The target was the head-closure protein of an unclassified Caudoviricetes virus.

Target sequence: MASIAKAAFDRAAKNINRVLGDSFTYTRYSDDSETPDIMITINRNKKVNDNFGNLIGYRNEASILKADLTDRPDPRDTFVNAEGQRWRVGEVTIENISKWYVDVQEV

Starting nanobody, numbered sequentially along the chain: QVQLQESGGGLVQPGGSLRLSCAASGFDIDLFGMNWVRQAPGEGREWVSSIMQSGSTKYYADSVKGRFTIARDNVKNTLYLLMDSLKSDDTAVYYCARTKRPGIGDLDALDSWGQGTQVTVSS

Predicted structure:
Amino acid sequence: MASIAKAAFDRAAKNINRVLGDSFTYTRYSDDSETPDIMITINRNKKVNDNFGNLIGYRNEASILKADLTDRPDPRDTFVNAEGQRWRVGEVTIENISKWYVDVQEV
Amino acid sequence: QVQLQESGGGLVQPGGSLRLSCAASGFDIDLFGMNWVRQAPGEGREWVSSIMQSGSTKYYADSVKGRFTIARDNVKNTLYLLMDSLKSDDTAVYYCARTKRPGIGDLDALDSWGQGTQVTVSS
Repeated sequence: MASIAKAAFDRAAKNINRVLGDSFTYTRYSDDSETPDIMITINRNKKVNDNFGNLIGYRNEASILKADLTDRPDPRDTFVNAEGQRWRVGEVTIENISKWYVDVQEV
Repeated sequence: QVQLQESGGGLVQPGGSLRLSCAASGFDIDLFGMNWVRQAPGEGREWVSSIMQSGSTKYYADSVKGRFTIARDNVKNTLYLLMDSLKSDDTAVYYCARTKRPGIGDLDALDSWGQGTQVTVSS
């Protein structure tokens, strides 16, 4: 059986990655407002398939907690970390109760 | 390749006016905050003005507030600095730079510096 210790280590590793993950300042294009210290997870080079399963391309996808960004992300919004890695928001691709998922392009 | 090229500097009398231009290539100017910075002879660089990525929010150093206007033309991909009521203290090389990360007035938050254009206000 998987030990409780292994499960605890796996949760700690995920928590450490989350804490050490990317923190960004999010800027709204509409009014230039900035929201600092938003944790954004970026899934680079996500495969995009058509309805028949054929690969038609790749996209970068960012996930953002609604708790951290209450209003819907809009095209032309940007977010940038302390190192200057900057991303531009495209469209919301998936939305659930807790998160926004958006197409992003590194700029 | 990201490049910025300043122009429009020159010799002007005190009280005069000048318009500086900064032509951007290799990126769209409306995706970044843009900035003017100046360096007087023998001094460090001094932040002058910033315009945020939408173009509606603008910031100015106290030393130029009310005299200088930052503006941009997204179609021409060009940043401007309109300078009025010029003083001898405004003599400097003027640079434009792109905002890399947040920090109004923080020169370390800027990248992609141009070569600069000389402004000389002779008394």

All structures and outcomes were computed, and none was measured experimentally.

The first design took the starting nanobody as its template and swapped M to N at position 52 and S to I at position 54, both in CDR2. M52 had rested against target D32 and E34, while S54 had touched target Y29 and hydrogen-bonded to D32. Introducing the pair was predicted to lower binding. No reliable pose emerged, though isoleucine's lack of a hydroxyl may have contributed.

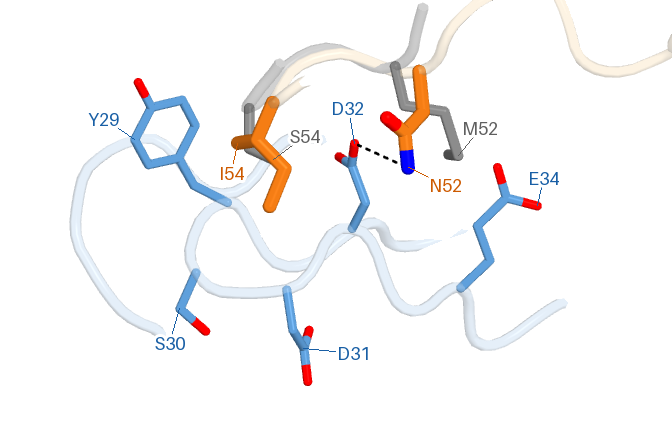
Swaps M to N at position 52 and S to I at position 54 (old side chains gray, new orange), with target Y29, D32 and E34 in blue. Each close-up shows one of several predicted models, with close polar atoms joined by dashes; the text follows the consensus of the predictions, so the two can differ.

The next design swapped L to G at position 31 in CDR1, where leucine had packed against target R88 and V107. The model indicated impaired binding. The complex was poorly defined, but removing the side chain presumably left that surface uncovered.

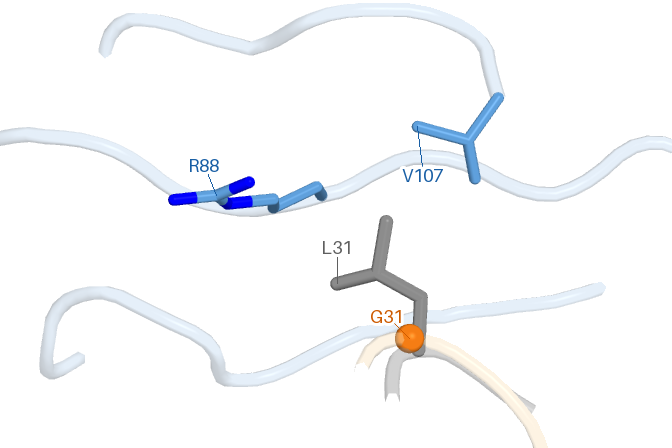
L to G at position 31, overlaid on the template's pose beside target R88 and V107.

F to L at position 32 in CDR1 was paired with P to V at position 102 in CDR3. F32 had lain against target R86, and P102 against target T25 and V80. The variant's predicted grip was looser than before. Its placement was uncertain, and losing either ring could have been responsible.

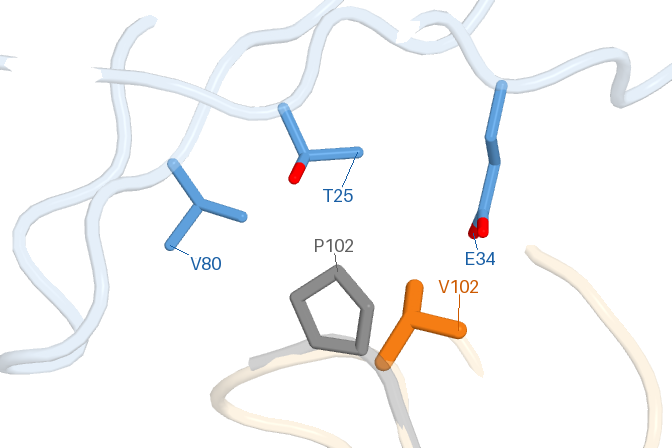
P to V at position 102, overlaid on the template's pose beside target T25 and V80.

D to E at position 28 in CDR1 accompanied S to N at position 54. D28 had made no steady contact, whereas S54 had engaged target Y29 and D32. Computed binding was better than the template's, and this design replaced it. E28 formed a salt bridge with target R88, probably through its longer reach, and N54 hydrogen-bonded to the backbone of target Y29 and S30. Neither contribution was isolated.

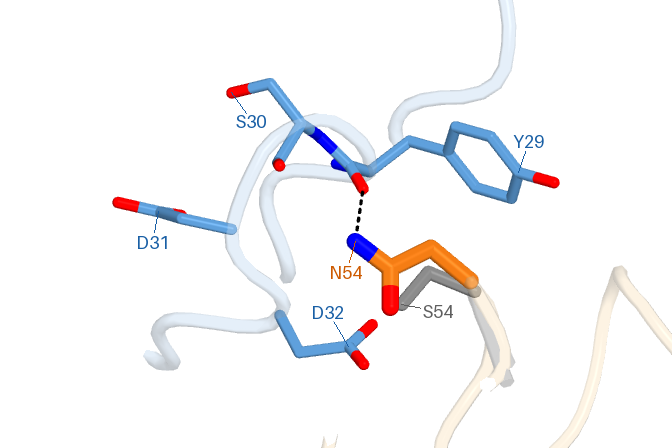
S to N at position 54, with target Y29, S30 and D32.

Another design swapped N to Y at position 54 and K to L at position 100 in CDR3. N54 had contacted target Y29, S30 and D32, while K100 had touched target G84 and made a backbone hydrogen bond to R86. Introducing both was predicted to lower binding sharply. No dependable structure resulted, so crowding by tyrosine remained only one possible cause.

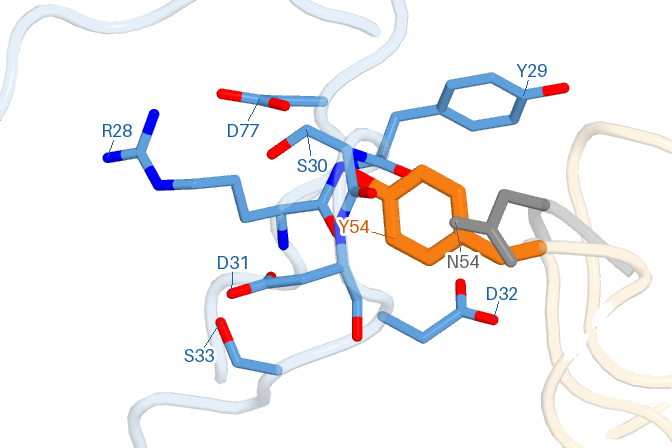
N to Y at position 54, overlaid on the template's pose beside target Y29, S30 and D32.

Q to L at position 53 altered a CDR2 residue that had packed against target T27 and Y29 and hydrogen-bonded to T78 and, through its backbone, D32. Modelling gave severely impaired binding. The new contacts were unresolved, but leucine's nonpolar side chain probably forfeited the bond to target T78.

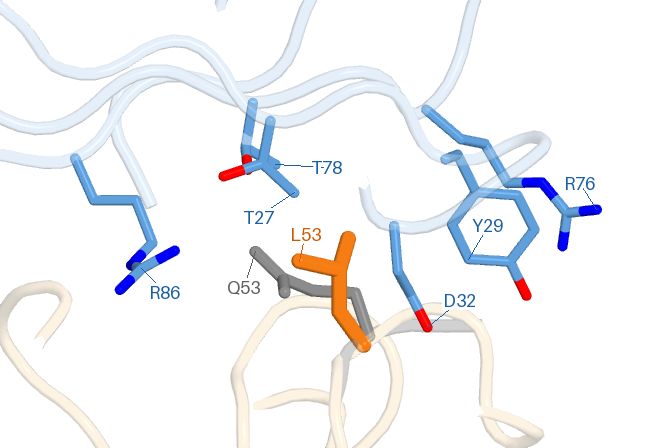
Q to L at position 53, overlaid on the template's pose beside target T27, Y29 and T78.

G to Y at position 55 changed a CDR2 residue that had only grazed target D32. The modelled grip was far looser than before. The nanobody could not be placed reliably; its loop may have needed glycine's small size or backbone freedom.

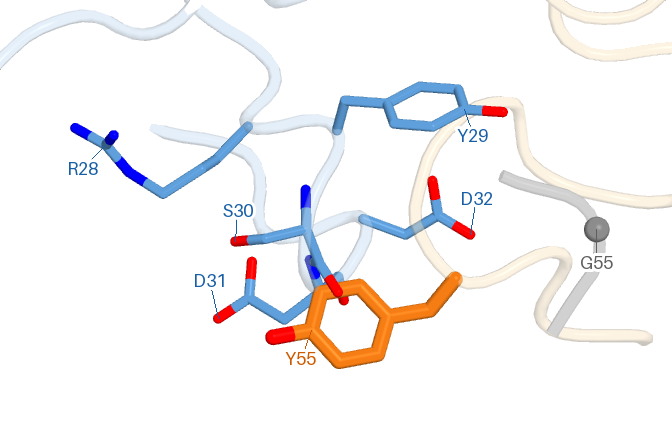
G to Y at position 55, overlaid on the template's pose beside target Y29 and D32.

F to E at position 32 came with P to A at position 102. In the template, F32 had covered target R86 and V107, and P102 target T25 and V80. Predicted binding was far worse than the template's. No trustworthy pose was found, although both swaps plausibly reduced nonpolar packing.

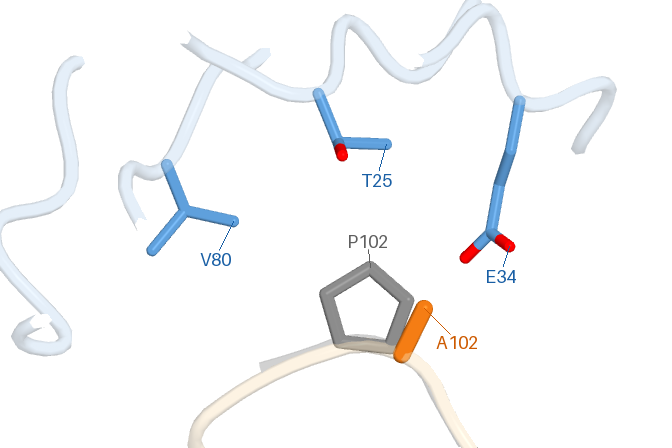
P to A at position 102, overlaid on the template's pose beside target T25 and V80.

L to V at position 31 replaced the leucine that had touched target R88 and V107 and made a backbone hydrogen bond to R86. Introducing valine was predicted to lower binding greatly. The geometry remained uncertain, but valine, like glycine, was probably too short to fill leucine's place.

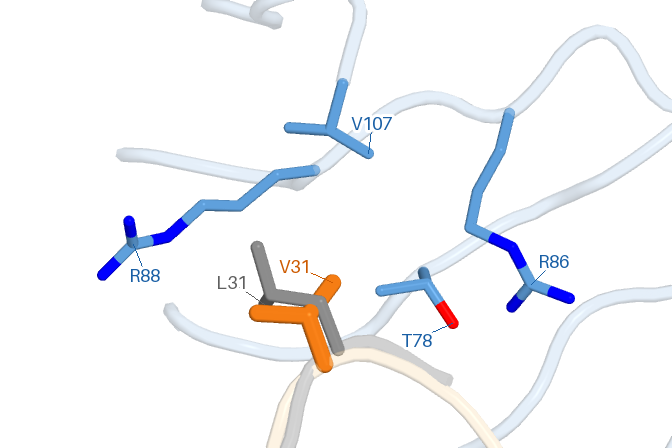
L to V at position 31, overlaid on the template's pose beside target R86, R88 and V107.

S to R at position 56 changed a CDR2 residue that had scarcely met target D32. The model indicated greatly improved binding, and this design became the template. R56 hydrogen-bonded to the backbone of target S30, and both R56 and G55 made backbone hydrogen bonds to target D32. Framework N74 gained a hydrogen bond to target Y29, while Q53 lost its packing against target T27. Arginine appeared to seat CDR2 more closely overall.

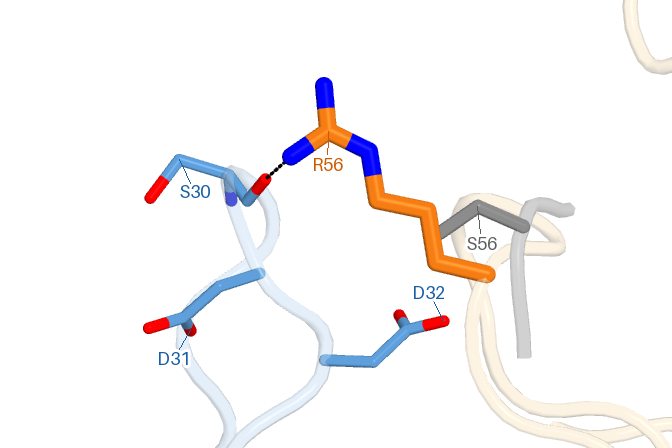
S to R at position 56, with target S30, D31 and D32.

M to K at position 52 was combined with N to A at position 54. M52 had touched target D32 and E34, and N54 target Y29, S30 and D32. The predicted grip was about as tight as before, and the template was retained. K52 added a salt bridge to target E34 and a hydrogen bond to the D32 backbone, while A54 lacked asparagine's bonds to target Y29 and S30. Elsewhere, L31 gained packing against target T78, and T57 lost it against target D32. Gains and losses may have cancelled.

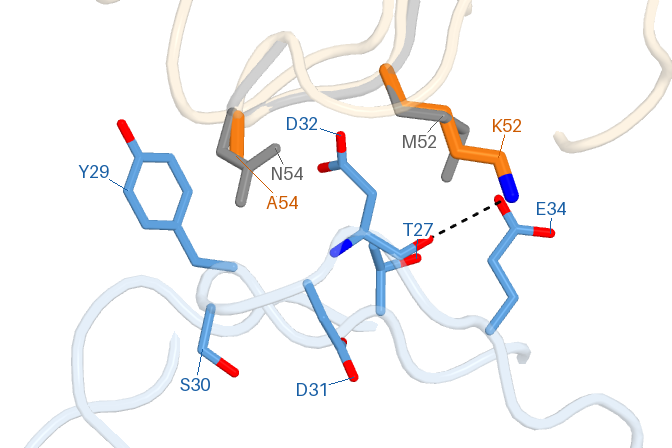
M to K at position 52 and N to A at position 54, with target Y29, D32 and E34.

N to V at position 54 accompanied K to H at position 100. N54 had hydrogen-bonded to target Y29, S30 and D32, and K100 had contacted target G84 and R86. Computed binding was much worse than the template's. V54 lost the bonds to target Y29 and S30, and H100 traded the bond to target R86 for one to the E83 backbone. Binder Q53 and N74 also lost their contacts with target Y29, suggesting a wider disturbance that could not be assigned to either swap.

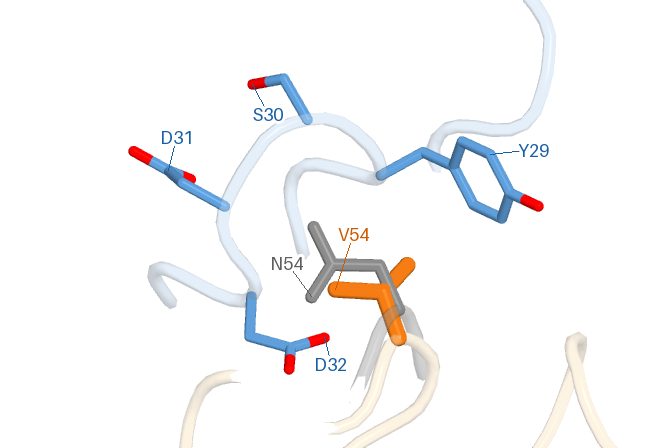
N to V at position 54, with target Y29, S30 and D32.

The following design swapped E to D at position 28 and R to Q at position 56. E28 had formed the salt bridge with target R88, and R56 had hydrogen-bonded to target S30 and D32. Introducing these swaps was predicted to lower binding substantially. Contacts could not be assigned, but either shorter side chain might have fallen short of its partner.

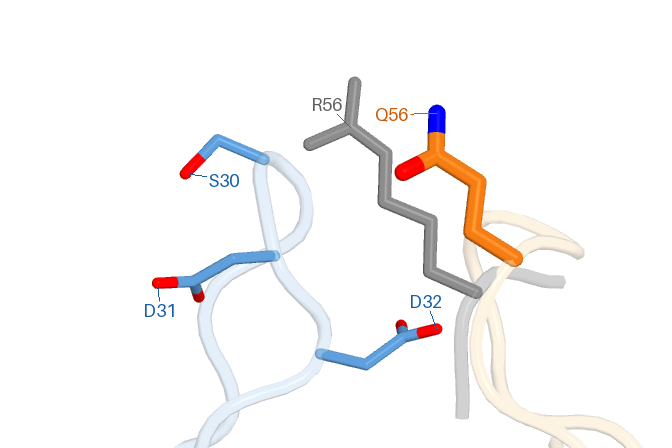
R to Q at position 56, with target S30, D31 and D32.

G to R at position 55 replaced the glycine whose backbone now hydrogen-bonded to target D32. Modelling showed heavily impaired binding. No convincing complex emerged, but the similar result with tyrosine suggested little tolerance for a large side chain here.

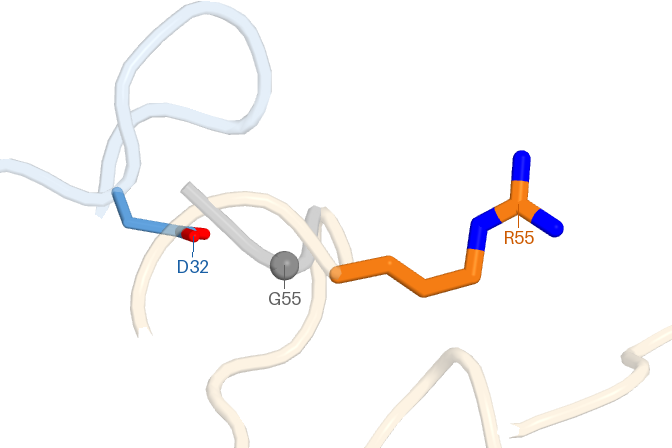
G to R at position 55, with target D32.

Q to I at position 53 was paired with P to L at position 102. Q53 had engaged target Y29, D32 and T78, and P102 target T25 and V80. The expected grip was much looser than before. The pose was unreliable; loss of glutamine's hydrogen bonding or proline's rigidity could have contributed.

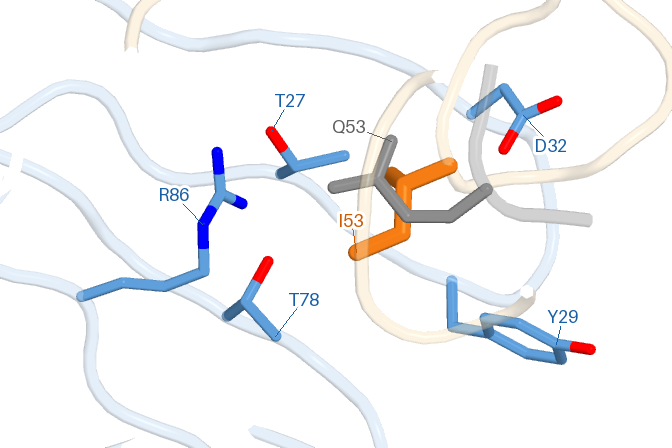
Q to I at position 53, overlaid on the template's pose beside target Y29, D32 and T78.

M to R at position 52 came with R to H at position 101 in CDR3. M52 had lain against target D32 and E34, and R101 against target A82. Predicted binding was roughly on par with that of the template, which was kept. R52 added a salt bridge to target E34 and a hydrogen bond to the D32 backbone, H101 still touched target A82, and Q53 regained target T27. These contacts did not explain the absence of a gain.

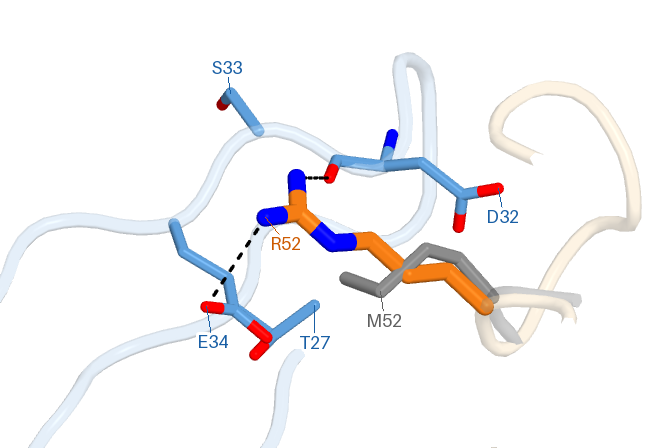
M to R at position 52, with target D32 and E34.

N to S at position 54 was combined with T to K at position 57 in CDR2. N54 had contacted target Y29, S30 and D32, while T57 had packed against target D32 and made a backbone hydrogen bond to it. Introducing the pair was predicted to raise binding, and both swaps were carried forward. S54 exchanged the bond to target S30 for a side-chain bond to D32, K57 preserved threonine's contacts, and R56 gained packing against target S30. Lysine's charge may have suited this acidic stretch, but neither swap was tested alone.

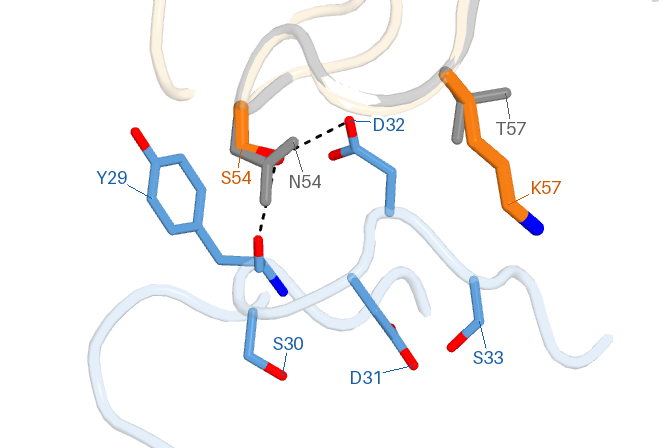
N to S at position 54 and T to K at position 57, with target Y29, S30 and D32.

That design was the best overall, with far better predicted binding than the start. It carried E28, R56 and K57, with position 54 back at serine.

Best sequence: QVQLQESGGGLVQPGGSLRLSCAASGFEIDLFGMNWVRQAPGEGREWVSSIMQSGRKKYYADSVKGRFTIARDNVKNTLYLLMDSLKSDDTAVYYCARTKRPGIGDLDALDSWGQGTQVTVSS

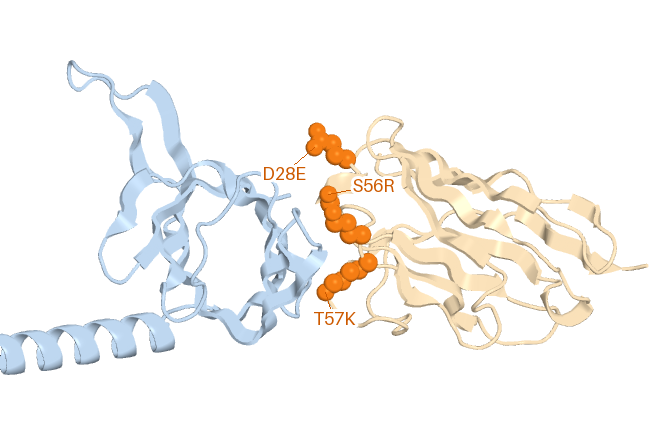
The whole final complex, with the target pale blue, the nanobody pale orange and side chains differing from the start as orange spheres.

Overall, the predictions favored a CDR2 that hydrogen-bonded along target Y29 to D32, with glutamine at binder position 53, glycine at 55, arginine at 56, and a small polar residue at 54, best as serine alongside lysine at 57. Position 52 accepted long side chains, whether methionine or, in paired swaps, lysine or arginine. In CDR1, they favored leucine at 31 and phenylalanine at 32 against target R86, R88 and V107, with acidic E28 and the unvaried D30 pairing with target R88 and R76, respectively. In CDR3, T99 and K100 made backbone bonds to target R86, and P102 covered target T25 and V80.

The predictions disfavored shortening binder L31, making Q53 nonpolar or placing a large residue at 55. Bulky or branched hydrophobic residues at 54 and replacements of F32, K100 or P102 also fared poorly, although that evidence came only from paired swaps.